# Minibinder variants against endoribonuclease YbeY

Target, endoribonuclease YbeY from Chloroflexota: MIINIQIEPLFENEISEDLVSQVGRAVLAQSQAENEVETTIVLTDDETLRELNSQHLGIDAPTDVLSFPADEFDPDEQTTYIGDVVISVPRAREQAKTAGHPLENEISLLVVHGLLHLLGYDHDVEERKALMWEKQAEILTNLGIHINQLPE

Starting minibinder: MKKLSEKEILILRKNPVVLGIVYSKKLKETGSPIKAFKLLVKFLKEKMKDKDLQKVMEYVEEEVGGSDDEVEELMDLINDMIAEIIARQ

Predicted complex (target, then binder):
């Protein structure tokens, strides 16, 4: 598994790249892909997510995480690029404060949520939504990460 | 702008979101499409291990040759790839 992590310099002292990598590996261990998977996790600001929403989704709503699925197999590397997860650190900070748990725990939750979407976990039907929530809780619990209130 | 091959297009499709984000940030910092693009290529060499992407972007850097218009055409293509990904959801 290959996890590319891009943390905006402004946030490098708030968020541990090692933690994001550890959380990402725990999620990607759920992958049933035949090939090694590659993903990118971007920790950035509200302006970036707002621009992505505005330019591509036409959504006028606050956004903490966006997932950009891909299915690009590289026959030379024998890897499949599953996509990108883009997270707003300032939005996550506000959500962590409201929930009453550390910022790093909220970031971990958003990483788990975003990557499960890339792996094909979905919440478009009740059965799949319950499975995704159960998998999120399992992964976070195994990592020792406490979440006061799980987001949708 | 010179046409990219089908192989080059497939390589770009692996990382269009990261390319778009980094370029946009560098553009805001420099005010110059050419400077932003050169910083994007530098970022790829230093921070990403995808050698095929690095080679494609180095090739494109030589081809754009200081032309703001050609950089903007490339980034329009990248933005179209992002929009296509989003539309599939």
């Amino acid at each position: 598994m290959i996890i590319n992590i891009q943390i905006e310099p402004l946030f490098e002292n708030e968020i541990s790249e090692d933690l994001v990598s550890q959380v990402g590996r725990a999620v990607l261990a759920q992958s049933q892909a035949e090939n090694e998977v590659e993903t990118t996790i971007v920790l950035t600001d509200d302006e970036t997510l707002r621009e992505l929403n505005s330019q591509h989704l036409g959504i006028d709503a606050p956004t903490d995480v966006l997932s950009f699925p891909a299915d690009e197999f590289d026959p030379d590397e024998q890897t499949t690029y599953i996509g990108d997860v883009v997270i707003s650190v300032p939005r996550a900070r506000e959500q962590a404060k409201t929930a009453g748990h550390p910022l790093e725990n909220e970031i971990s939750l958003l990483v788990v949520h975003g990557l499960l979407h890339l792996l094909g976990y979905d919440h478009d039907v009740e059965e799949r939504k319950a499975l995704m929530w159960e998998k999120q809780a399992e992964i976070l619990t195994n990592l020792g990460i406490h979440i006061n209130q799980l987001p949708e | 702008m010179k046409k990219l091959s089908e192989k080059e297009i497939l390589i770009l499709r692996k990382n269009p979101v990261v390319l778009g984000i980094v370029y946009s940030k560098k553009l805001k910092e420099t005010g110059s499409p050419i400077k932003a693009f050169k910083l994007l290529v530098k970022f790829l060499k230093e921070k990403m291990k995808d050698k095929d992407l690095q080679k494609v972007m180095e090739y494109v850097e030589e081809e754009v040759g200081g032309s703001d218009d050609e950089v903007e055409e490339l980034m329009d293509l990248i933005n179209d790839m992002i929009a296509e990904i989003i539309a599939r959801q």

All structures and effects on binding described here were predicted by computation, and none was measured in the laboratory.

## Binder helix 1 at the acidic patch

With K14L, made in the starting design, the modelled interface deteriorated sharply. Binder K14 had formed salt bridges with target E38 and D74 and rested against target Y81. Leucine has no charge to offer these carboxylates, which may explain why the variant could not be placed reliably on the target.

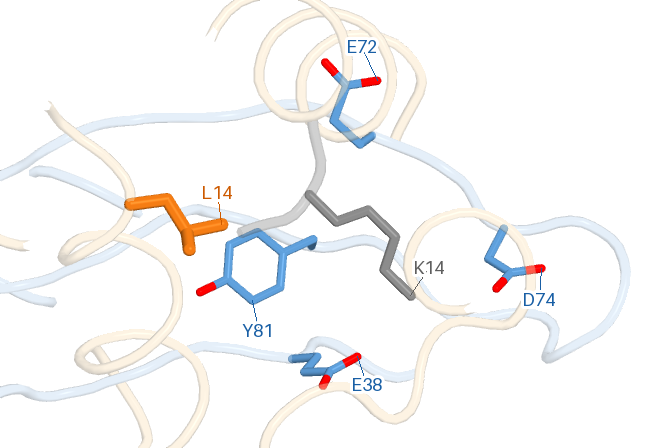
K14L overlaid on the earlier pose, with the old side chain in gray, the new one in orange and target E38, E72, D74 and Y81 in blue. Dashes in these pictures mark polar contacts in a single prediction; the description keeps to bonds found in a majority of the models.

K14Y also made the modelled interface deteriorate greatly. No dependable pose emerged, suggesting that an aromatic ring and a hydroxyl could not replace a positive charge beside target E38 and D74. The starting design remained the running best.

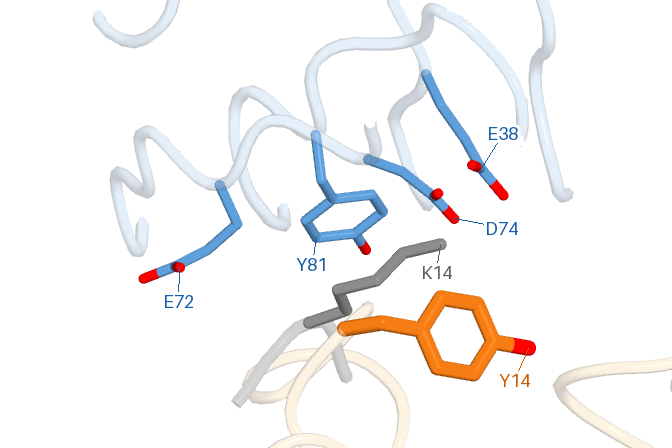
K14Y overlaid on the earlier pose beside target E38, E72, D74 and Y81.

## The binder's C-terminal end

Q89M left the modelled interface essentially unchanged and was not kept. Glutamine and methionine at the binder's last position both lay against target P69, a contact that apparently did not need the amide.

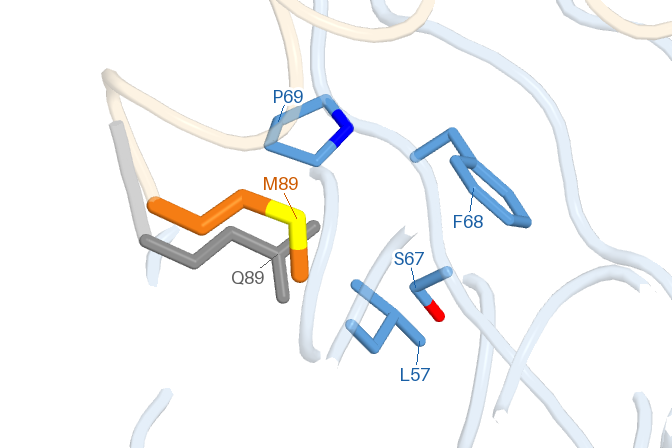
Q89M with target L57, S67, F68 and P69.

A83L, in binder helix 4, made no appreciable difference to the modelled interface and was set aside. Alanine only grazed target H56, and the larger leucine did no more.

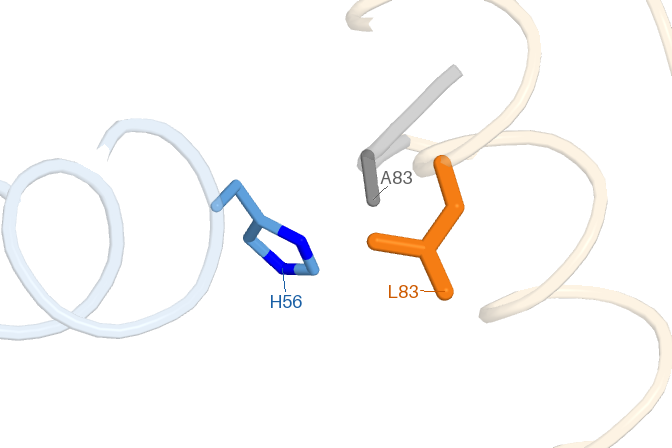
A83L beside target H56.

## The start of binder helix 1

The modelled interface improved with K7R, which became the running best. Binder K7 had no consistent partner, whereas arginine formed salt bridges with target D74 and D76 and packed against the latter. Its longer reach and broad guanidinium group probably suited these aspartates. Binder R13 also gained contact with target E72.

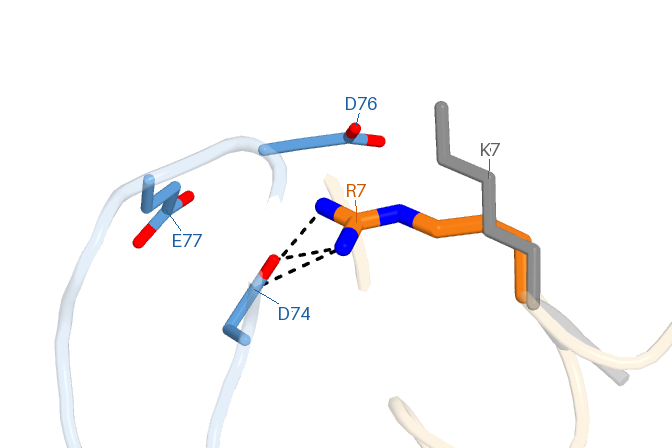
K7R near target D74, D76 and E77, with the earlier binder overlaid on the new pose.

## The binder's tail at position 88

R88Y improved the modelled interface greatly and was carried forward. Arginine had only brushed target E72, while tyrosine packed against target P69, H117 and D122 and made a main-chain hydrogen bond to the backbone of target S67. Binder A87 settled against target L57 and F68, and binder K14 gained a salt bridge to target E77. Binder I86 lost its packing against target H56 and F68, and binder K47 its salt bridge to target E12. The gain may therefore have reflected a reseating of the whole tail.

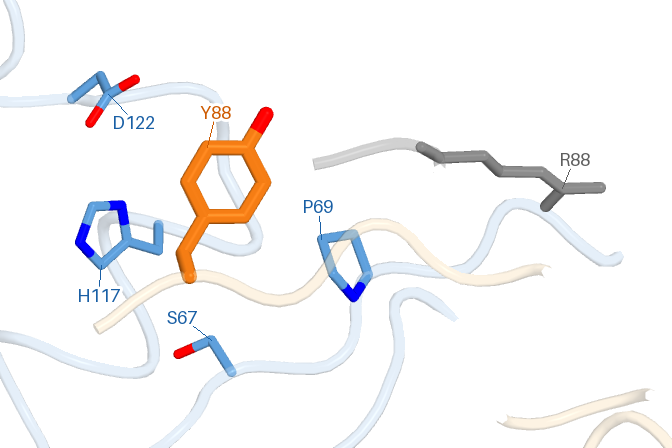
R88Y near target S67, P69, H117 and D122, with the earlier binder overlaid on the new pose.

Y88F caused the modelled interface to deteriorate severely, so tyrosine stayed. Phenylalanine preserved the backbone bond to target S67 and the packing against P69 and H117, but lost target D122. New contacts from binder V18 to target T40 and binder F43 to target Q6 did not compensate. A polar tip near the aspartate thus appeared to matter, although no hydrogen bond from the tyrosine hydroxyl had been identified.

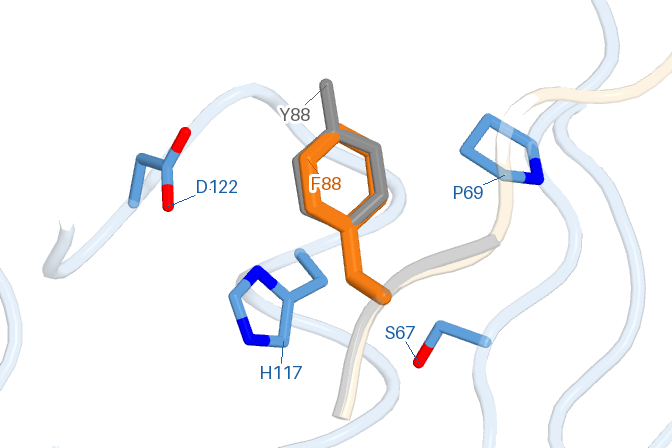
Y88F with target S67, P69, H117 and D122.

## The middle of binder helix 1

With I21Q, the modelled interface deteriorated steeply, and the mutation was dropped. Binder I21 had nestled against target T48, L52 and V86, whereas the variant had no trustworthy pose. Burying a polar amide on this largely hydrophobic patch was probably costly.

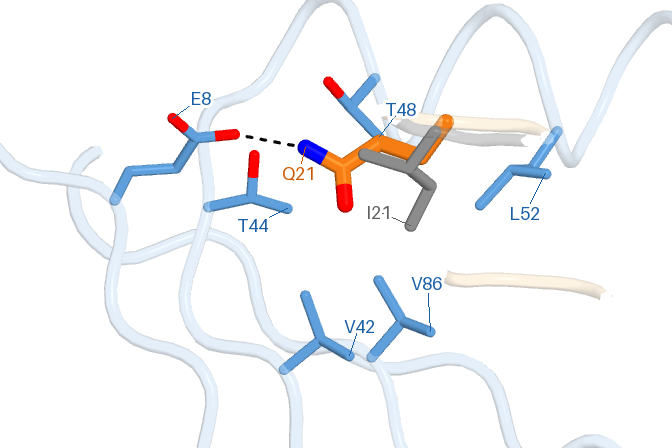
I21Q among target V42, T44, T48, L52 and V86.

## Along the binder's tail

I86A left the modelled interface about the same and was not adopted. Both residues made only glancing contact with target S67 and P69, so the larger side chain seemed to contribute little in this arrangement.

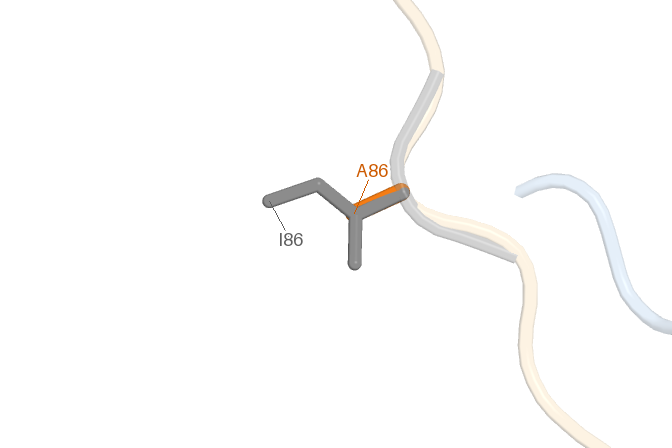
I86A, with no target residue near enough to be drawn.

A87G led the modelled interface to deteriorate heavily and was rejected. Alanine had packed against target L57 and F68, but glycine merely skimmed target L57, S67 and P69. Removing the methyl group likely cost hydrophobic contact and may also have loosened the tail.

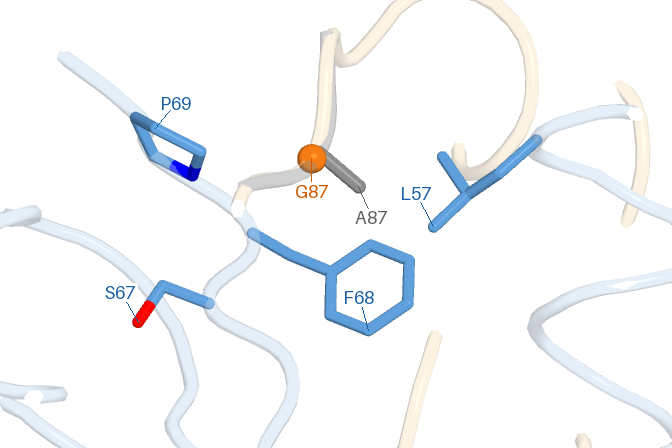
A87G with target L57, S67, F68 and P69.

The modelled interface deteriorated with Q89T, and glutamine was retained. In the running best, binder Q89 now hydrogen-bonded to target N53 and lay against target L57. Threonine kept the backbone hydrogen bonds to target H113, H117 and H123 but lost N53 and L57, presumably because it was too short.

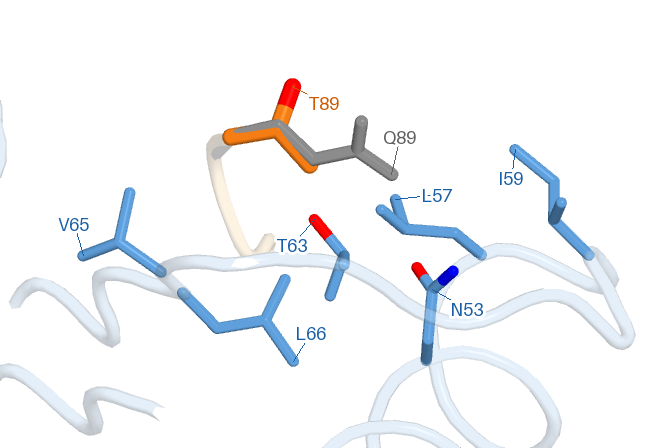
Q89T with target N53, L57, I59, T63, V65 and L66.

## The acidic patch around binder position 14

K14Y, now made alongside K7R+R88Y, again caused the modelled interface to deteriorate sharply and was discarded. Lysine had paired with target E38, D74 and E77 and met target Y81 through packing and a backbone hydrogen bond. The variant could not be positioned with confidence, implying that the gains elsewhere had not made this charge dispensable.

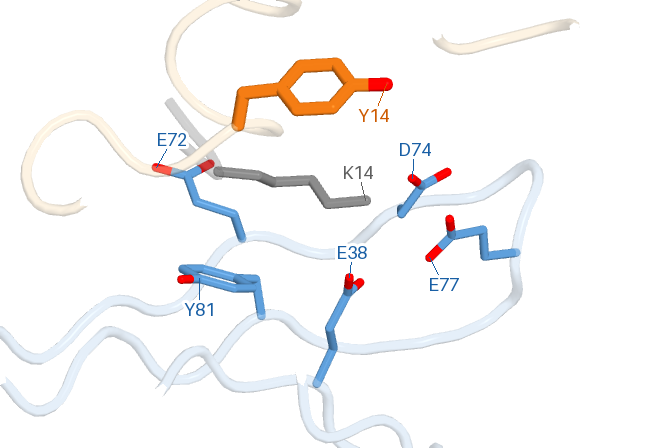
K14Y overlaid on the earlier pose beside target E38, E72, D74, E77 and Y81.

## Binder helix 4 and the tail

I85M+Y88R improved the modelled interface, and both mutations entered the running best. Methionine packed against target F68 and P69 as isoleucine had. The restored arginine lay against target P69 and A70, giving up tyrosine's contacts with target S67, H117 and D122. Binder I86 regained target F68, and binder Q89 reached target P69 and the S67 backbone but released H113. Binder A87 left target L57 and F68. These mixed changes did not clearly explain the gain, and neither mutation could be credited alone.

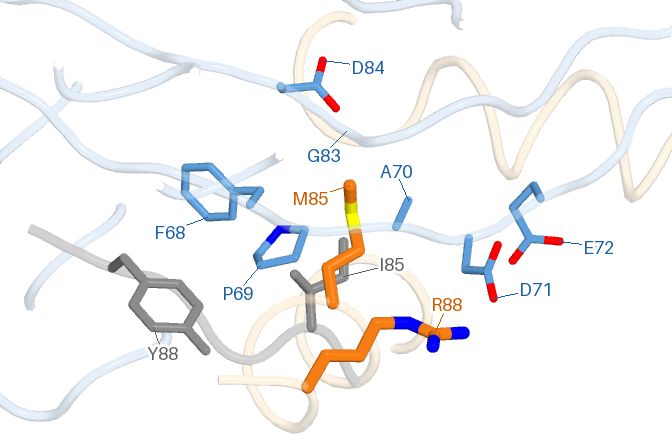
I85M+Y88R near target F68, P69, A70 and E72, with the earlier binder overlaid on the new pose.

With L74F+I86P, the modelled interface improved, and the pair was carried forward. Binder position 74 had no lasting target contact before or after. Proline packed against target P69, whereas isoleucine had met target L57 and F68, which binder A87 now took over again. Binder R88 exchanged target P69 and A70 for the backbone bond to S67, and binder M85 lost target P69. Proline may have restrained the tail, or phenylalanine may have altered the binder's own packing, but their effects were not separated.

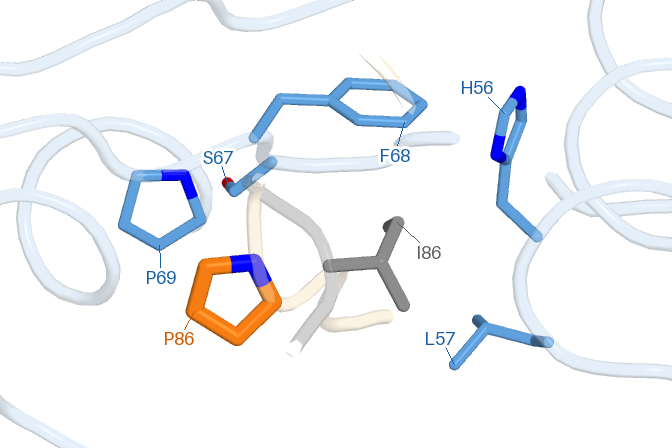
I86P with target H56, L57, S67, F68 and P69.

## The end of binder helix 1, and helix 2

K25N made the modelled interface deteriorate and was not kept. Binder K25 had formed salt bridges with target E8 and D45, packed against E8 and hydrogen-bonded to target T48. Asparagine managed only a hydrogen bond to target E8, suggesting that the site favored a longer, charged side chain.

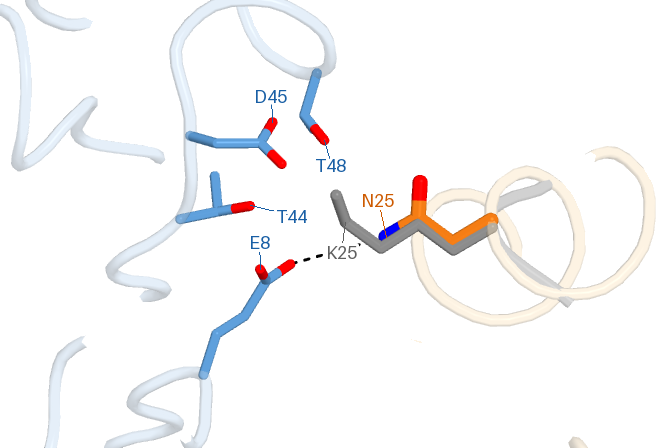
K25N with target E8, T44, D45 and T48.

After F43H, the modelled interface held level, and the running best stood. Histidine hydrogen-bonded to target Q6, which phenylalanine had scarcely reached. Binder K47 gained a backbone hydrogen bond with the same residue, and binder V18 met target T40. However, binder D50 approached the like-charged target E38, possibly offsetting these additions.

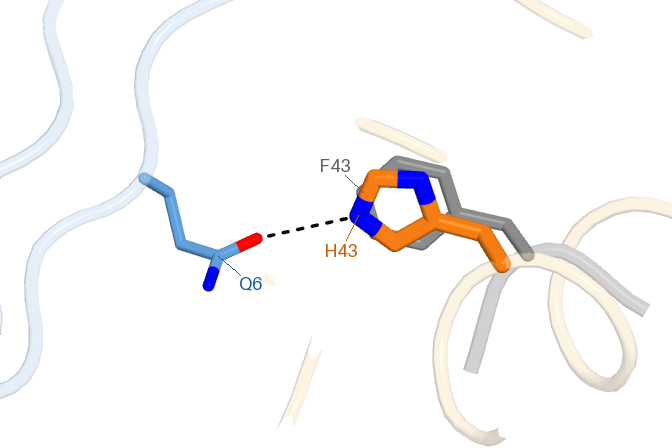
F43H beside target Q6.

## The whole interface

The best design overall carried K7R+L74F+I85M+I86P, with position 88 back at arginine. Its modelled interface was confidently predicted and greatly improved over the start.

Final minibinder: MKKLSEREILILRKNPVVLGIVYSKKLKETGSPIKAFKLLVKFLKEKMKDKDLQKVMEYVEEEVGGSDDEVEEFMDLINDMIAEMPARQ

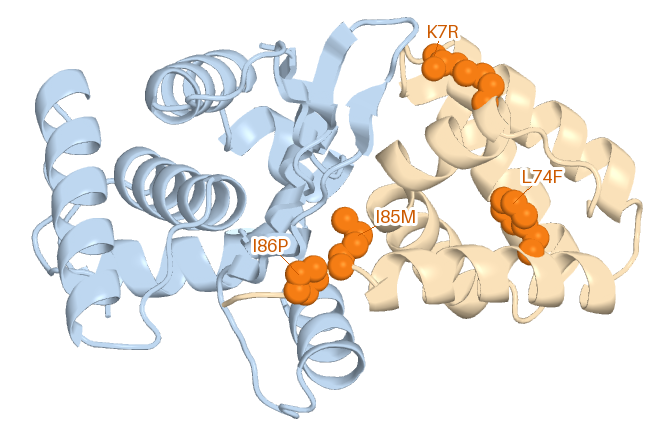
The final complex, with the target in pale blue, the binder in pale orange and the side chains that differ from the start as orange spheres.

The predictions favored a binder whose first helix presented long, positive side chains to the target's acidic surface: R7 toward target D74 and D76, K14 toward target E38, D74 and E77, and K25 toward target E8 and D45. Binder K28 also paired with target E47 and E51, although it was never varied. Among these charges, a hydrophobic residue was favored at binder position 21, against target T48, L52 and V86.

In the binder's tail, the predictions favored A87 against target L57 and F68, and a glutamine at 89 long enough to reach target N53. Binder position 88 depended on its context. Tyrosine far outperformed arginine at first, but in the final design, with M85 and P86 nearby, arginine packed against target H117 and formed a salt bridge with target D122. A large side chain with a polar tip appeared to suit this site.

The changes to avoid, by these predictions, were removing the charge at binder position 14 or 25, placing a polar amide at 21, and using glycine at 87, phenylalanine at 88 or threonine at 89.